Nanobody edits against a Cytophagales STAS/SEC14 domain-containing protein

The target, a STAS/SEC14 domain-containing protein from Cytophagales, or possibly one domain of it: MIENSTIQLQYRPDLHVLVARWTAQSASDAIEAGYQALEQATQQYQAHRLLVDVRRRPVPTPEQAHWIAHVWLPQVAAACSPVRLRLAYLLSPAYEHSLQNAPSLQPSLQAVLAPNLPYDLRTFVEESAAMEWLQQG

The starting binder, a nanobody: EVQLVESGGGLVQAGESLRLSCAASGSIAGASFLGWYRQPPGKQREGVAAIIPGGEIHYAESVKGRFAISKANAKNTVYLQMNSLRPEDTAVYYCKVNIKRQTYWGQGTQVTVSS

This is the structural model for those sequences.
């Protein structure tokens, strides 16, 4: 188990899922450190199915969203190759609404939901649905 | 310690097929990962195909539909069937096996596809 004050990481070997939960203490300036820790845990456990719980994380800045979409995700997906990276983002309904009403974030949101990416990514508001979807692929 | 020996590489023309074999010196029945990687000239090594726990099979997008990974536990061998080869498939091909938290790599076998 890998922990820090920004993100809590737990690998579920019974499900082959790495569970990442941002904490209520997460500040906007700590988002990159949380993603670095998540990447390290992904490599440590040789995981390719990630539950990414952002319900308690602030909405990223446009620069952070761009980095996640164009740098972090492609990098982790490449490191998992030929095994396909699969991520379920767990959002609160309020968080989802905030993302949809943030025009500056739309280019990055569209980029991670585009067809033909080297990874599978979907958003969920119910954890059980996210976990079921992760285990299908 | 497990040794892996790849064979089956060579020079072929575009559109032809090759079958690579990776013979292990010990049992692969308990392996947590069986895979093929390739290193094209002047490029970084890249993943091609893998079998992971539960028998789940994954392929790089560039080889889907053309390549097929398989194994024969009784022969301690991993295979890569490569059909409809293209010049872009030219590379040194390596097998990788993870057993009991140890990673083993073969020495590589050259595949060259001419147009």
């Amino acid at each position: 188990m890998i922990e820090n004050s920004t993100i809590q990481l737990q690998y579920r070997p019974d499900l082959h899922v790495l569970v990442a939960r941002w904490t209520a203490q997460s500040a906007s300036d700590a988002i990159e450190a949380g993603y670095q820790a998540l990447e390290q845990a992904t490599q440590q456990y040789q995981a390719h199915r990630l539950l990414v719980d952002v319900r308690r994380r602030p909405v990223p800045t446009p620069e952070q969203a761009h980095w996640i979409a164009h740098v972090w995700l492609p990098q982790v997906a490449a490191a998992c190759s030929p095994v396909r990276l699969r991520l379920a983002y767990l959002l609160s309904p309020a968080y989802e609404h905030s993302l949809q009403n943030a025009p500056s974030l739309q280019p990055s949101l569209q980029a991670v939901l585009a067809p033909n990416l080297p990874y599978d990514l979907r958003t969920f508001v119910e954890e059980s649905a996210a976990m079921e979807w992760l285990q299908q692929g | 310690e497990v040794q892996l020996v790849e064979s089956g590489g060579g020079l072929v023309q575009a559109g032809e097929s090759l079958r690579l074999s990776c013979a292990a010196s010990g049992s692969i029945a308990g392996a947590s990962f069986l895979g093929w990687y390739r290193q094209p000239p002047g490029k970084q090594r890249e993943g091609v195909a893998a079998i992971i726990p539960g028998g789940e099979i994954h392929y790089a997008e560039s080889v889907k539909g053309r390549f097929a990974i398989s194994k024969a536990n009784a022969k301690n061998t991993v295979y890569l069937q490569m059909n409809s080869l293209r010049p872009e498939d030219t590379a040194v091909y390596y097998c990788k096996v993870n057993i009991k938290r140890q990673t083993y790599w073969g020495q590589g076998t050259q595949v060259t596809v001419s147009s």

The site on the target combines loop residues (Gln46, His48, Ser81 to Arg84, Gln136 and Gly137) with Tyr45 and Gln135 in helices and His16 and Arg49 in strands. Initially, the binder's framework Tyr37 rests on target Pro82. From CDR2, Ile52 and His58 lie against target Val83, His58 hydrogen-bonds to the backbone of target Arg84, and Glu56 forms a salt bridge with target Arg49.

Numbering runs sequentially along each chain, without an antibody scheme. All structures here are modeled, so every effect on binding is a prediction rather than a measurement. Each step edits the parent, meaning the best design so far.

Is E56W in CDR2 a good idea for binding? Yes, predicted affinity rises. The salt bridge to target Arg49 goes, but tryptophan hydrogen-bonds to the backbone of target Gln135 and lies against Gln136 and Gly137. Binder Ile52 and His58 also gain packing with target His48 and Arg84, respectively. The broader contact seems to outweigh the lost charge pair, and E56W is kept.

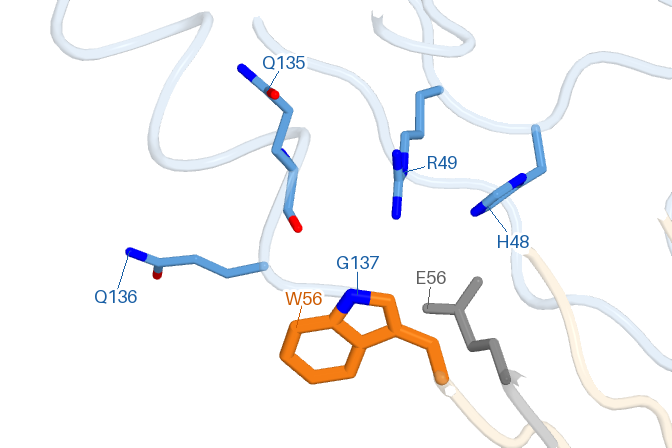
E56W, with the old side chain gray, the new one orange, and target His48, Arg49, Gln135, Gln136 and Gly137 blue. Dashes in these pictures mark polar contacts in a single prediction; the text counts only contacts that most of the models share.

Would N98D with R101K, both in CDR3, disrupt binding? Yes, predicted binding is severely disrupted, and the parent stays. Binder Asn98 hydrogen-bonds to target Gln46, while Arg101 has no consistent partner. The variant cannot be placed reliably on the target. Aspartate removes a hydrogen-bond donor and adds a charge, which may matter, but neither edit is tested alone.

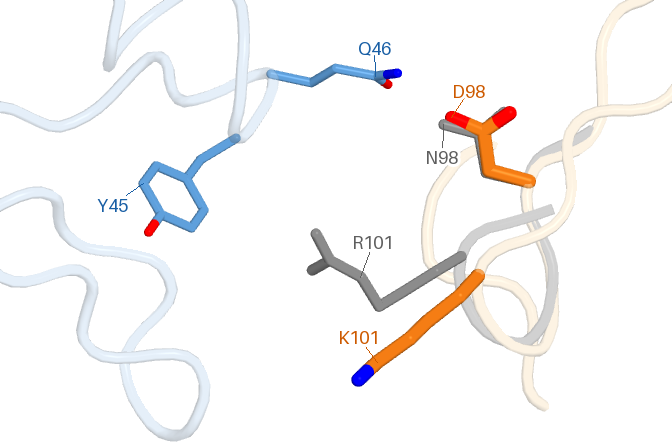
N98D and R101K, overlaid on the parent's pose, with target Tyr45 and Gln46.

Does A50I with H58K in CDR2 hurt binding? Yes, badly in the prediction, so both are dropped. In the parent, Ala50 grazes target Pro82 and Val83, and His58 holds target Val83 and Arg84. With added bulk at one position and the ring gone from the other, no dependable binding arrangement emerges.

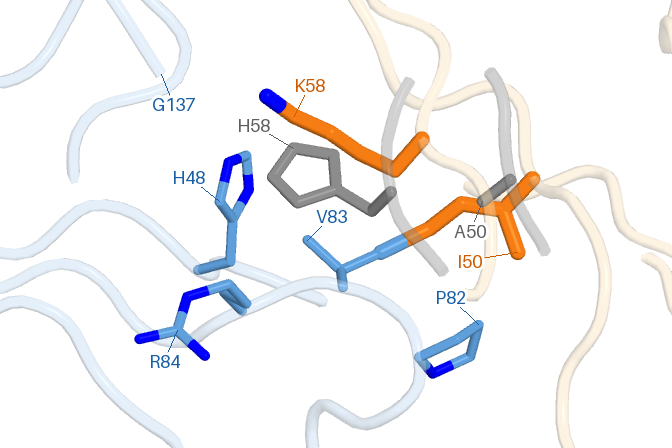
A50I and H58K with target His48, Pro82, Val83, Arg84 and Gly137.

Would a variant with A50L and H58N be preferred over the parent? No, the parent is predicted to bind far better and remains. Again the model finds no convincing fit. Leucine may crowd the target's Pro82 and Val83, or asparagine may fail to replace histidine's packing; this pair cannot separate the two.

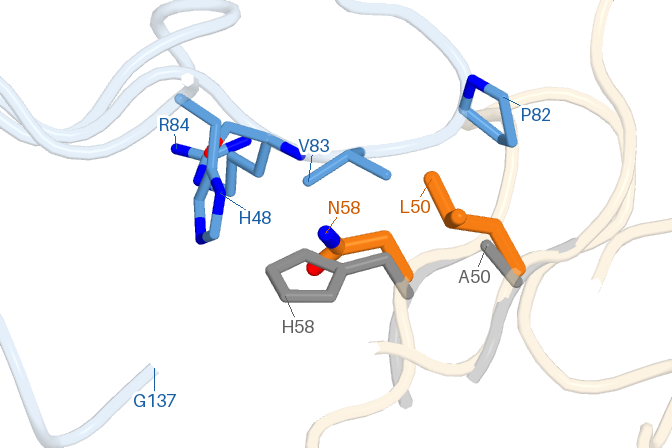
A50L and H58N, overlaid on the parent's pose, with target His48, Pro82, Val83, Arg84 and Gly137.

Does the nanobody bind better with W56Y? No, predicted binding is about the same, and Trp56 stays. Tyrosine loses the hydrogen bond to target Gln135 but still covers Gln136 and Gly137, suggesting that an aromatic face matters more here than that bond.

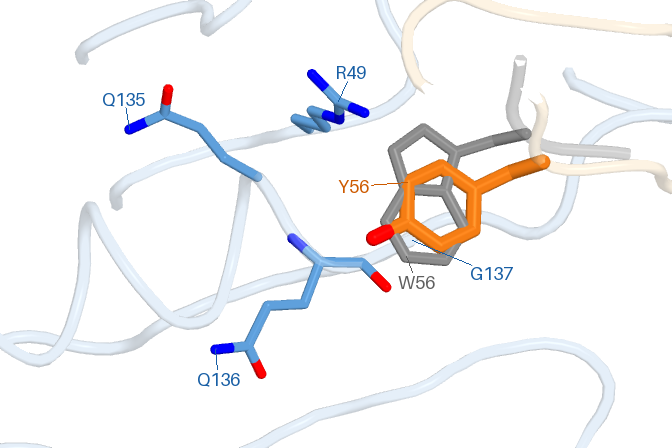
W56Y with target Arg49, Gln135, Gln136 and Gly137.

How does F33L in CDR1 with N98F in CDR3 stack up against the parent? It comes out ahead in predicted binding, and both edits carry forward. Binder residue 33 only brushes target Val83 before and after. Residue 98 trades its hydrogen bond to target Gln46 for packing against Tyr45 and Gln46, and binder Arg101 settles onto that tyrosine too. A ring plausibly suits this aromatic neighbor, though this step alone cannot assign credit.

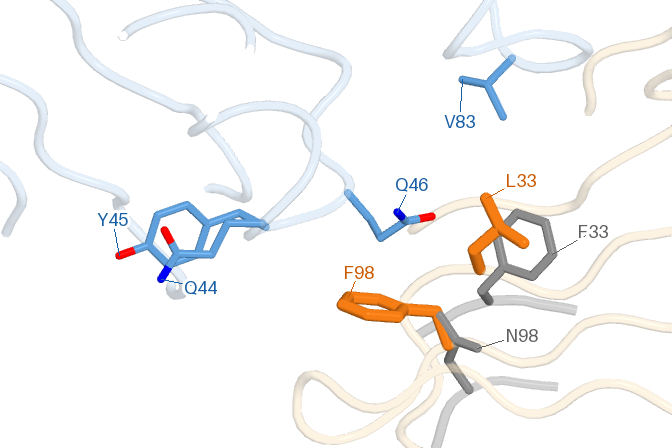
F33L and N98F with target Gln44, Tyr45, Gln46 and Val83.

Is I52L in CDR2 a good idea or a bad one? A bad one: predicted binding drops sharply, so Ile52 stays. Isoleucine sits against target His48 and Val83, whereas the leucine variant has no reliable placement. The two are the same size, so the position of the branch probably matters.

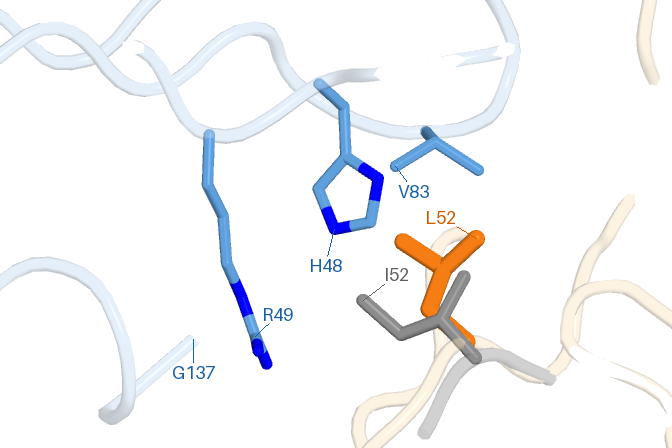
I52L, overlaid on the parent's pose, with target His48, Arg49, Val83 and Gly137.

Would A50G disrupt binding? Yes, the predicted loss is large, and the edit is discarded. Binder Ala50 only skims target Pro82 and Val83, yet without its methyl group the modeled complex becomes uncertain. Such light contact hardly explains this; glycine may loosen the binder's local backbone.

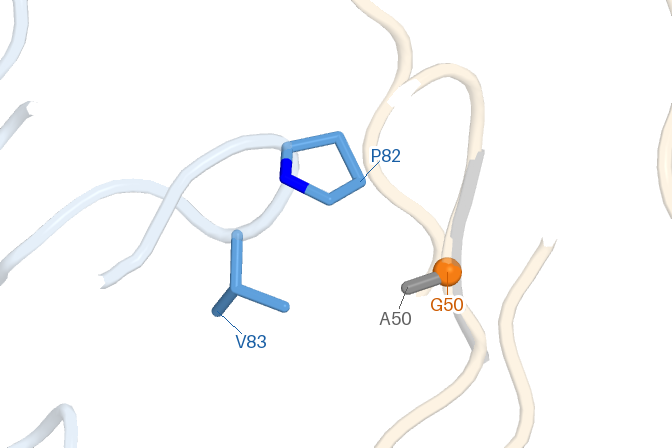
A50G, overlaid on the parent's pose, with target Pro82 and Val83.

Does the reversal F98N hurt binding? Yes, predicted binding weakens, so Phe98 stays. Binder Asn98 and Thr103 gain hydrogen bonds to target Gln46, but binder Lys96 loses its own, and both the ring's packing and Arg101's contact with target Tyr45 disappear. Because Leu33 is still present, this step isolates a benefit from Phe98.

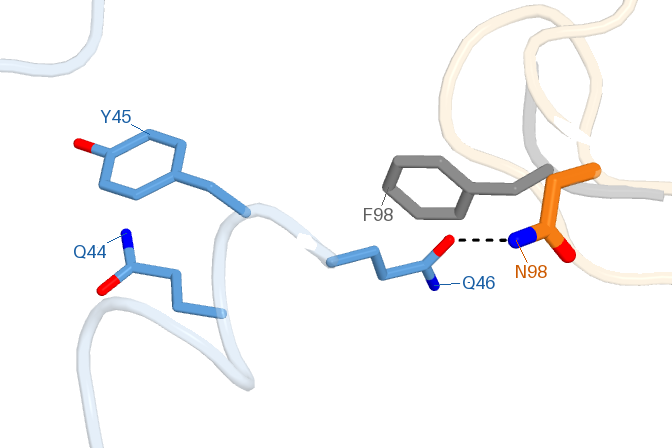
F98N with target Gln44, Tyr45 and Gln46.

Would A50S with P53R in CDR2 be preferred for engaging the target? No, the parent is far better in the prediction and is retained. Its Pro53 rests on target His16, and its Ala50 lies at the edge of target Pro82 and Val83. The variant yields no trustworthy complex. Either losing proline's rigid ring or adding polarity at position 50 could be responsible.

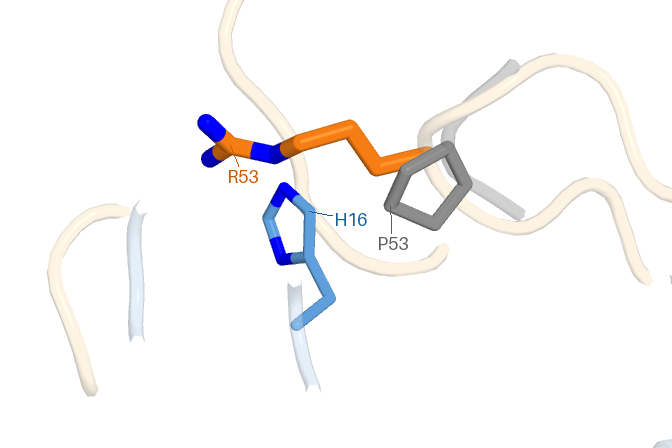
P53R, overlaid on the parent's pose, with target His16.

Does the nanobody bind better with A50M? No, it is predicted to bind far worse, and Ala50 stays. Its faint contact with target Pro82 and Val83 gives way to an uncertain placement. With both glycine and methionine faring poorly alone, the position appears to need something close to alanine's size.

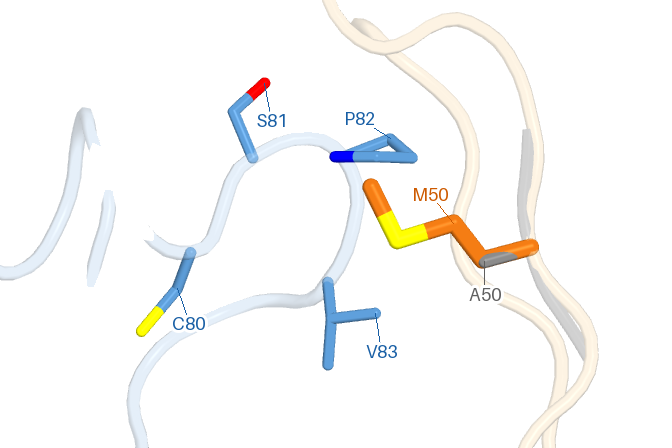
A50M, overlaid on the parent's pose, with target Cys80, Ser81, Pro82 and Val83.

How does Y59F in CDR2 with F98Y compare with the parent? Predicted binding is roughly level, and neither edit is adopted. Binder residue 59 hardly reaches target Pro82 either way. Tyr98 keeps the packing with target Gln46 but loses that with Tyr45, so this particular contact may be dispensable when a ring remains.

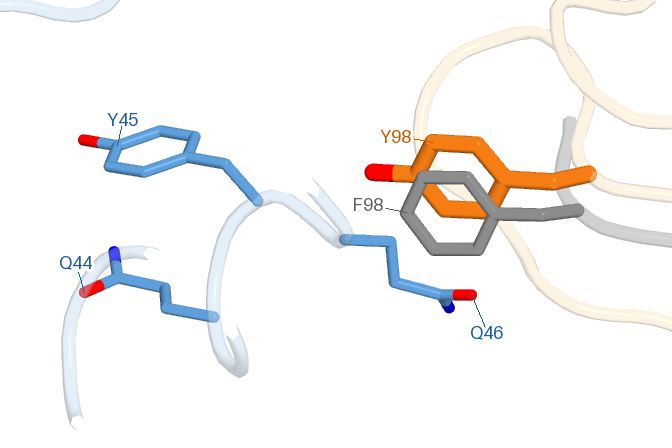
F98Y with target Gln44, Tyr45 and Gln46.

Is R101I a good idea or a bad one? Neither, really: predicted binding holds steady, and the parent stays. Like arginine, isoleucine leans on target Tyr45, and it also reaches target Tyr11. The extra contact brings no clear gain, and the positive charge seems unnecessary.

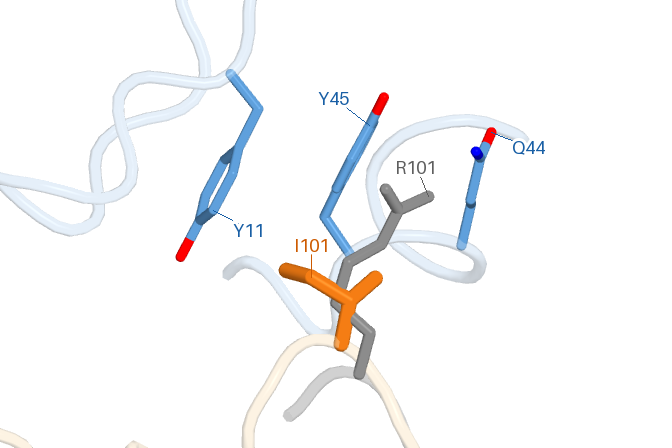
R101I with target Tyr11, Gln44 and Tyr45.

Would S32D in CDR1 disrupt binding? No, it enhances predicted binding and joins the parent. Serine and aspartate alike only graze target His16, while elsewhere binder Thr103 gains a hydrogen bond to target Gln46. The local contacts do not explain the gain; an electrostatic effect or a small loop shift is possible.

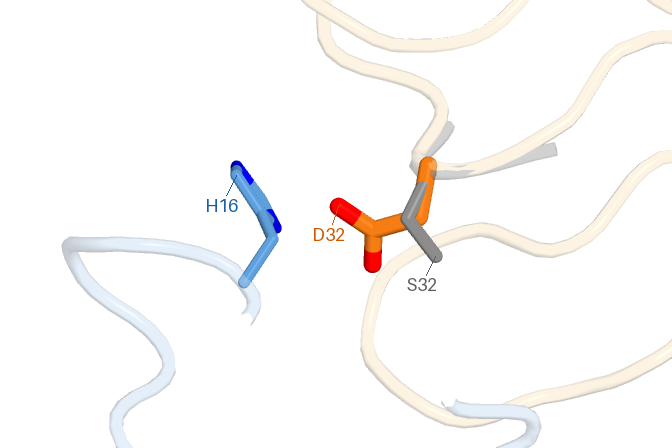
S32D with target His16.

Does I52W hurt binding? Yes, greatly in the prediction, and it is dropped. Binder Ile52's fit against target His48 and Val83 is replaced by no credible arrangement. Together with the leucine result, this points to a spot that is selective about shape.

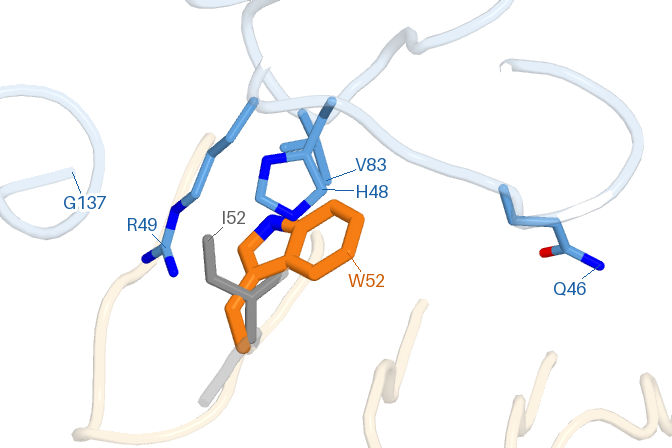
I52W, overlaid on the parent's pose, with target Gln46, His48, Arg49, Val83 and Gly137.

Would H58K alone be preferred over the parent? No, the parent is expected to bind far better and stays. Lysine still meets target Val83 but loses both the packing and the backbone hydrogen bond with Arg84. Binder Ala50 gains contact with target Pro82, while Thr103 loses its bond to target Gln46. Histidine's compact ring probably combines packing and bonding in a way that flexible lysine cannot.

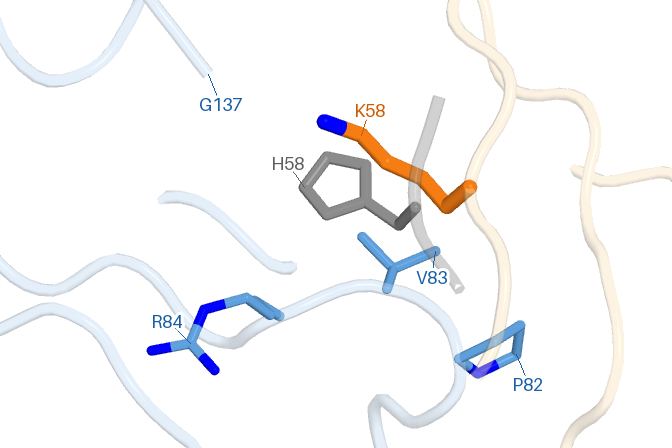
H58K with target Pro82, Val83, Arg84 and Gly137.

Does the nanobody bind better with F98M? No, predicted binding is worse, and Phe98 stays. Methionine keeps contact with target Gln46 but loses Tyr45. The Tyr98 variant loses the same contact yet holds level, albeit alongside Y59F, so a flat aromatic side chain may be what counts.

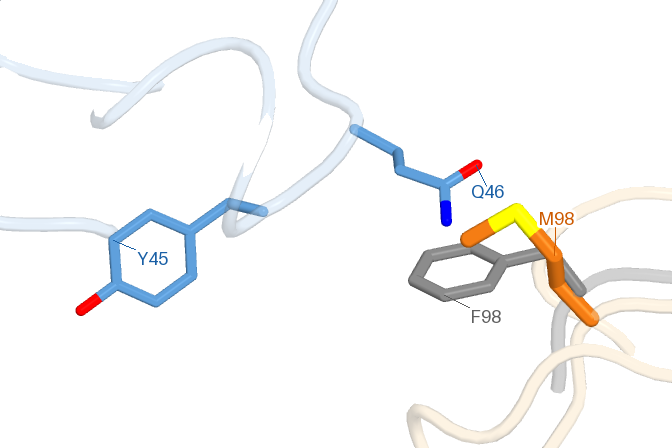
F98M with target Tyr45 and Gln46.

The best design overall carries S32D, F33L, E56W and N98F: EVQLVESGGGLVQAGESLRLSCAASGSIAGADLLGWYRQPPGKQREGVAAIIPGGWIHYAESVKGRFAISKANAKNTVYLQMNSLRPEDTAVYYCKVFIKRQTYWGQGTQVTVSS

Its interface is modeled with confidence, and it is predicted to bind far better than the starting nanobody.

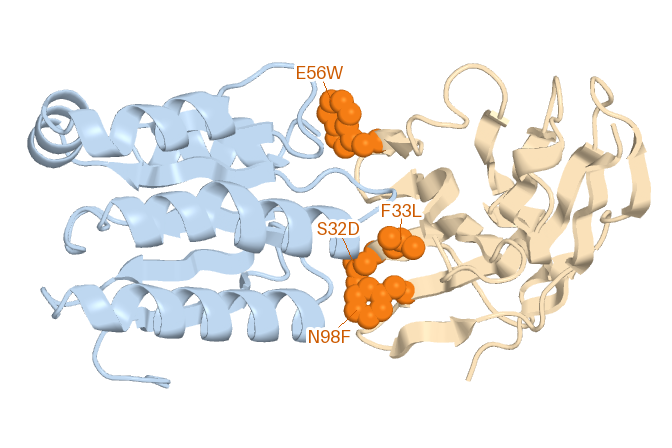
The final complex, with the target pale blue, the binder pale orange, and side chains that differ from the start as orange spheres.

For this target, the predictions favor aromatic side chains at two binder positions: tryptophan or tyrosine at 56, over target Gln136 and Gly137, and phenylalanine, or perhaps tyrosine, at 98, beside target Tyr45 and Gln46. They favor keeping Ile52 against target His48 and Val83, His58 against target Val83 and Arg84, and a small alanine at 50. In support, binder Tyr37 meets target Pro82, Pro53 meets target His16, and Lys96 and Thr103 hydrogen-bond to target Gln46. Aspartate is preferred to serine at 32, while 101 accepts arginine or isoleucine. The predictions argue against resizing Ala50, reshaping Ile52, putting lysine at 58 or giving up the ring at 98.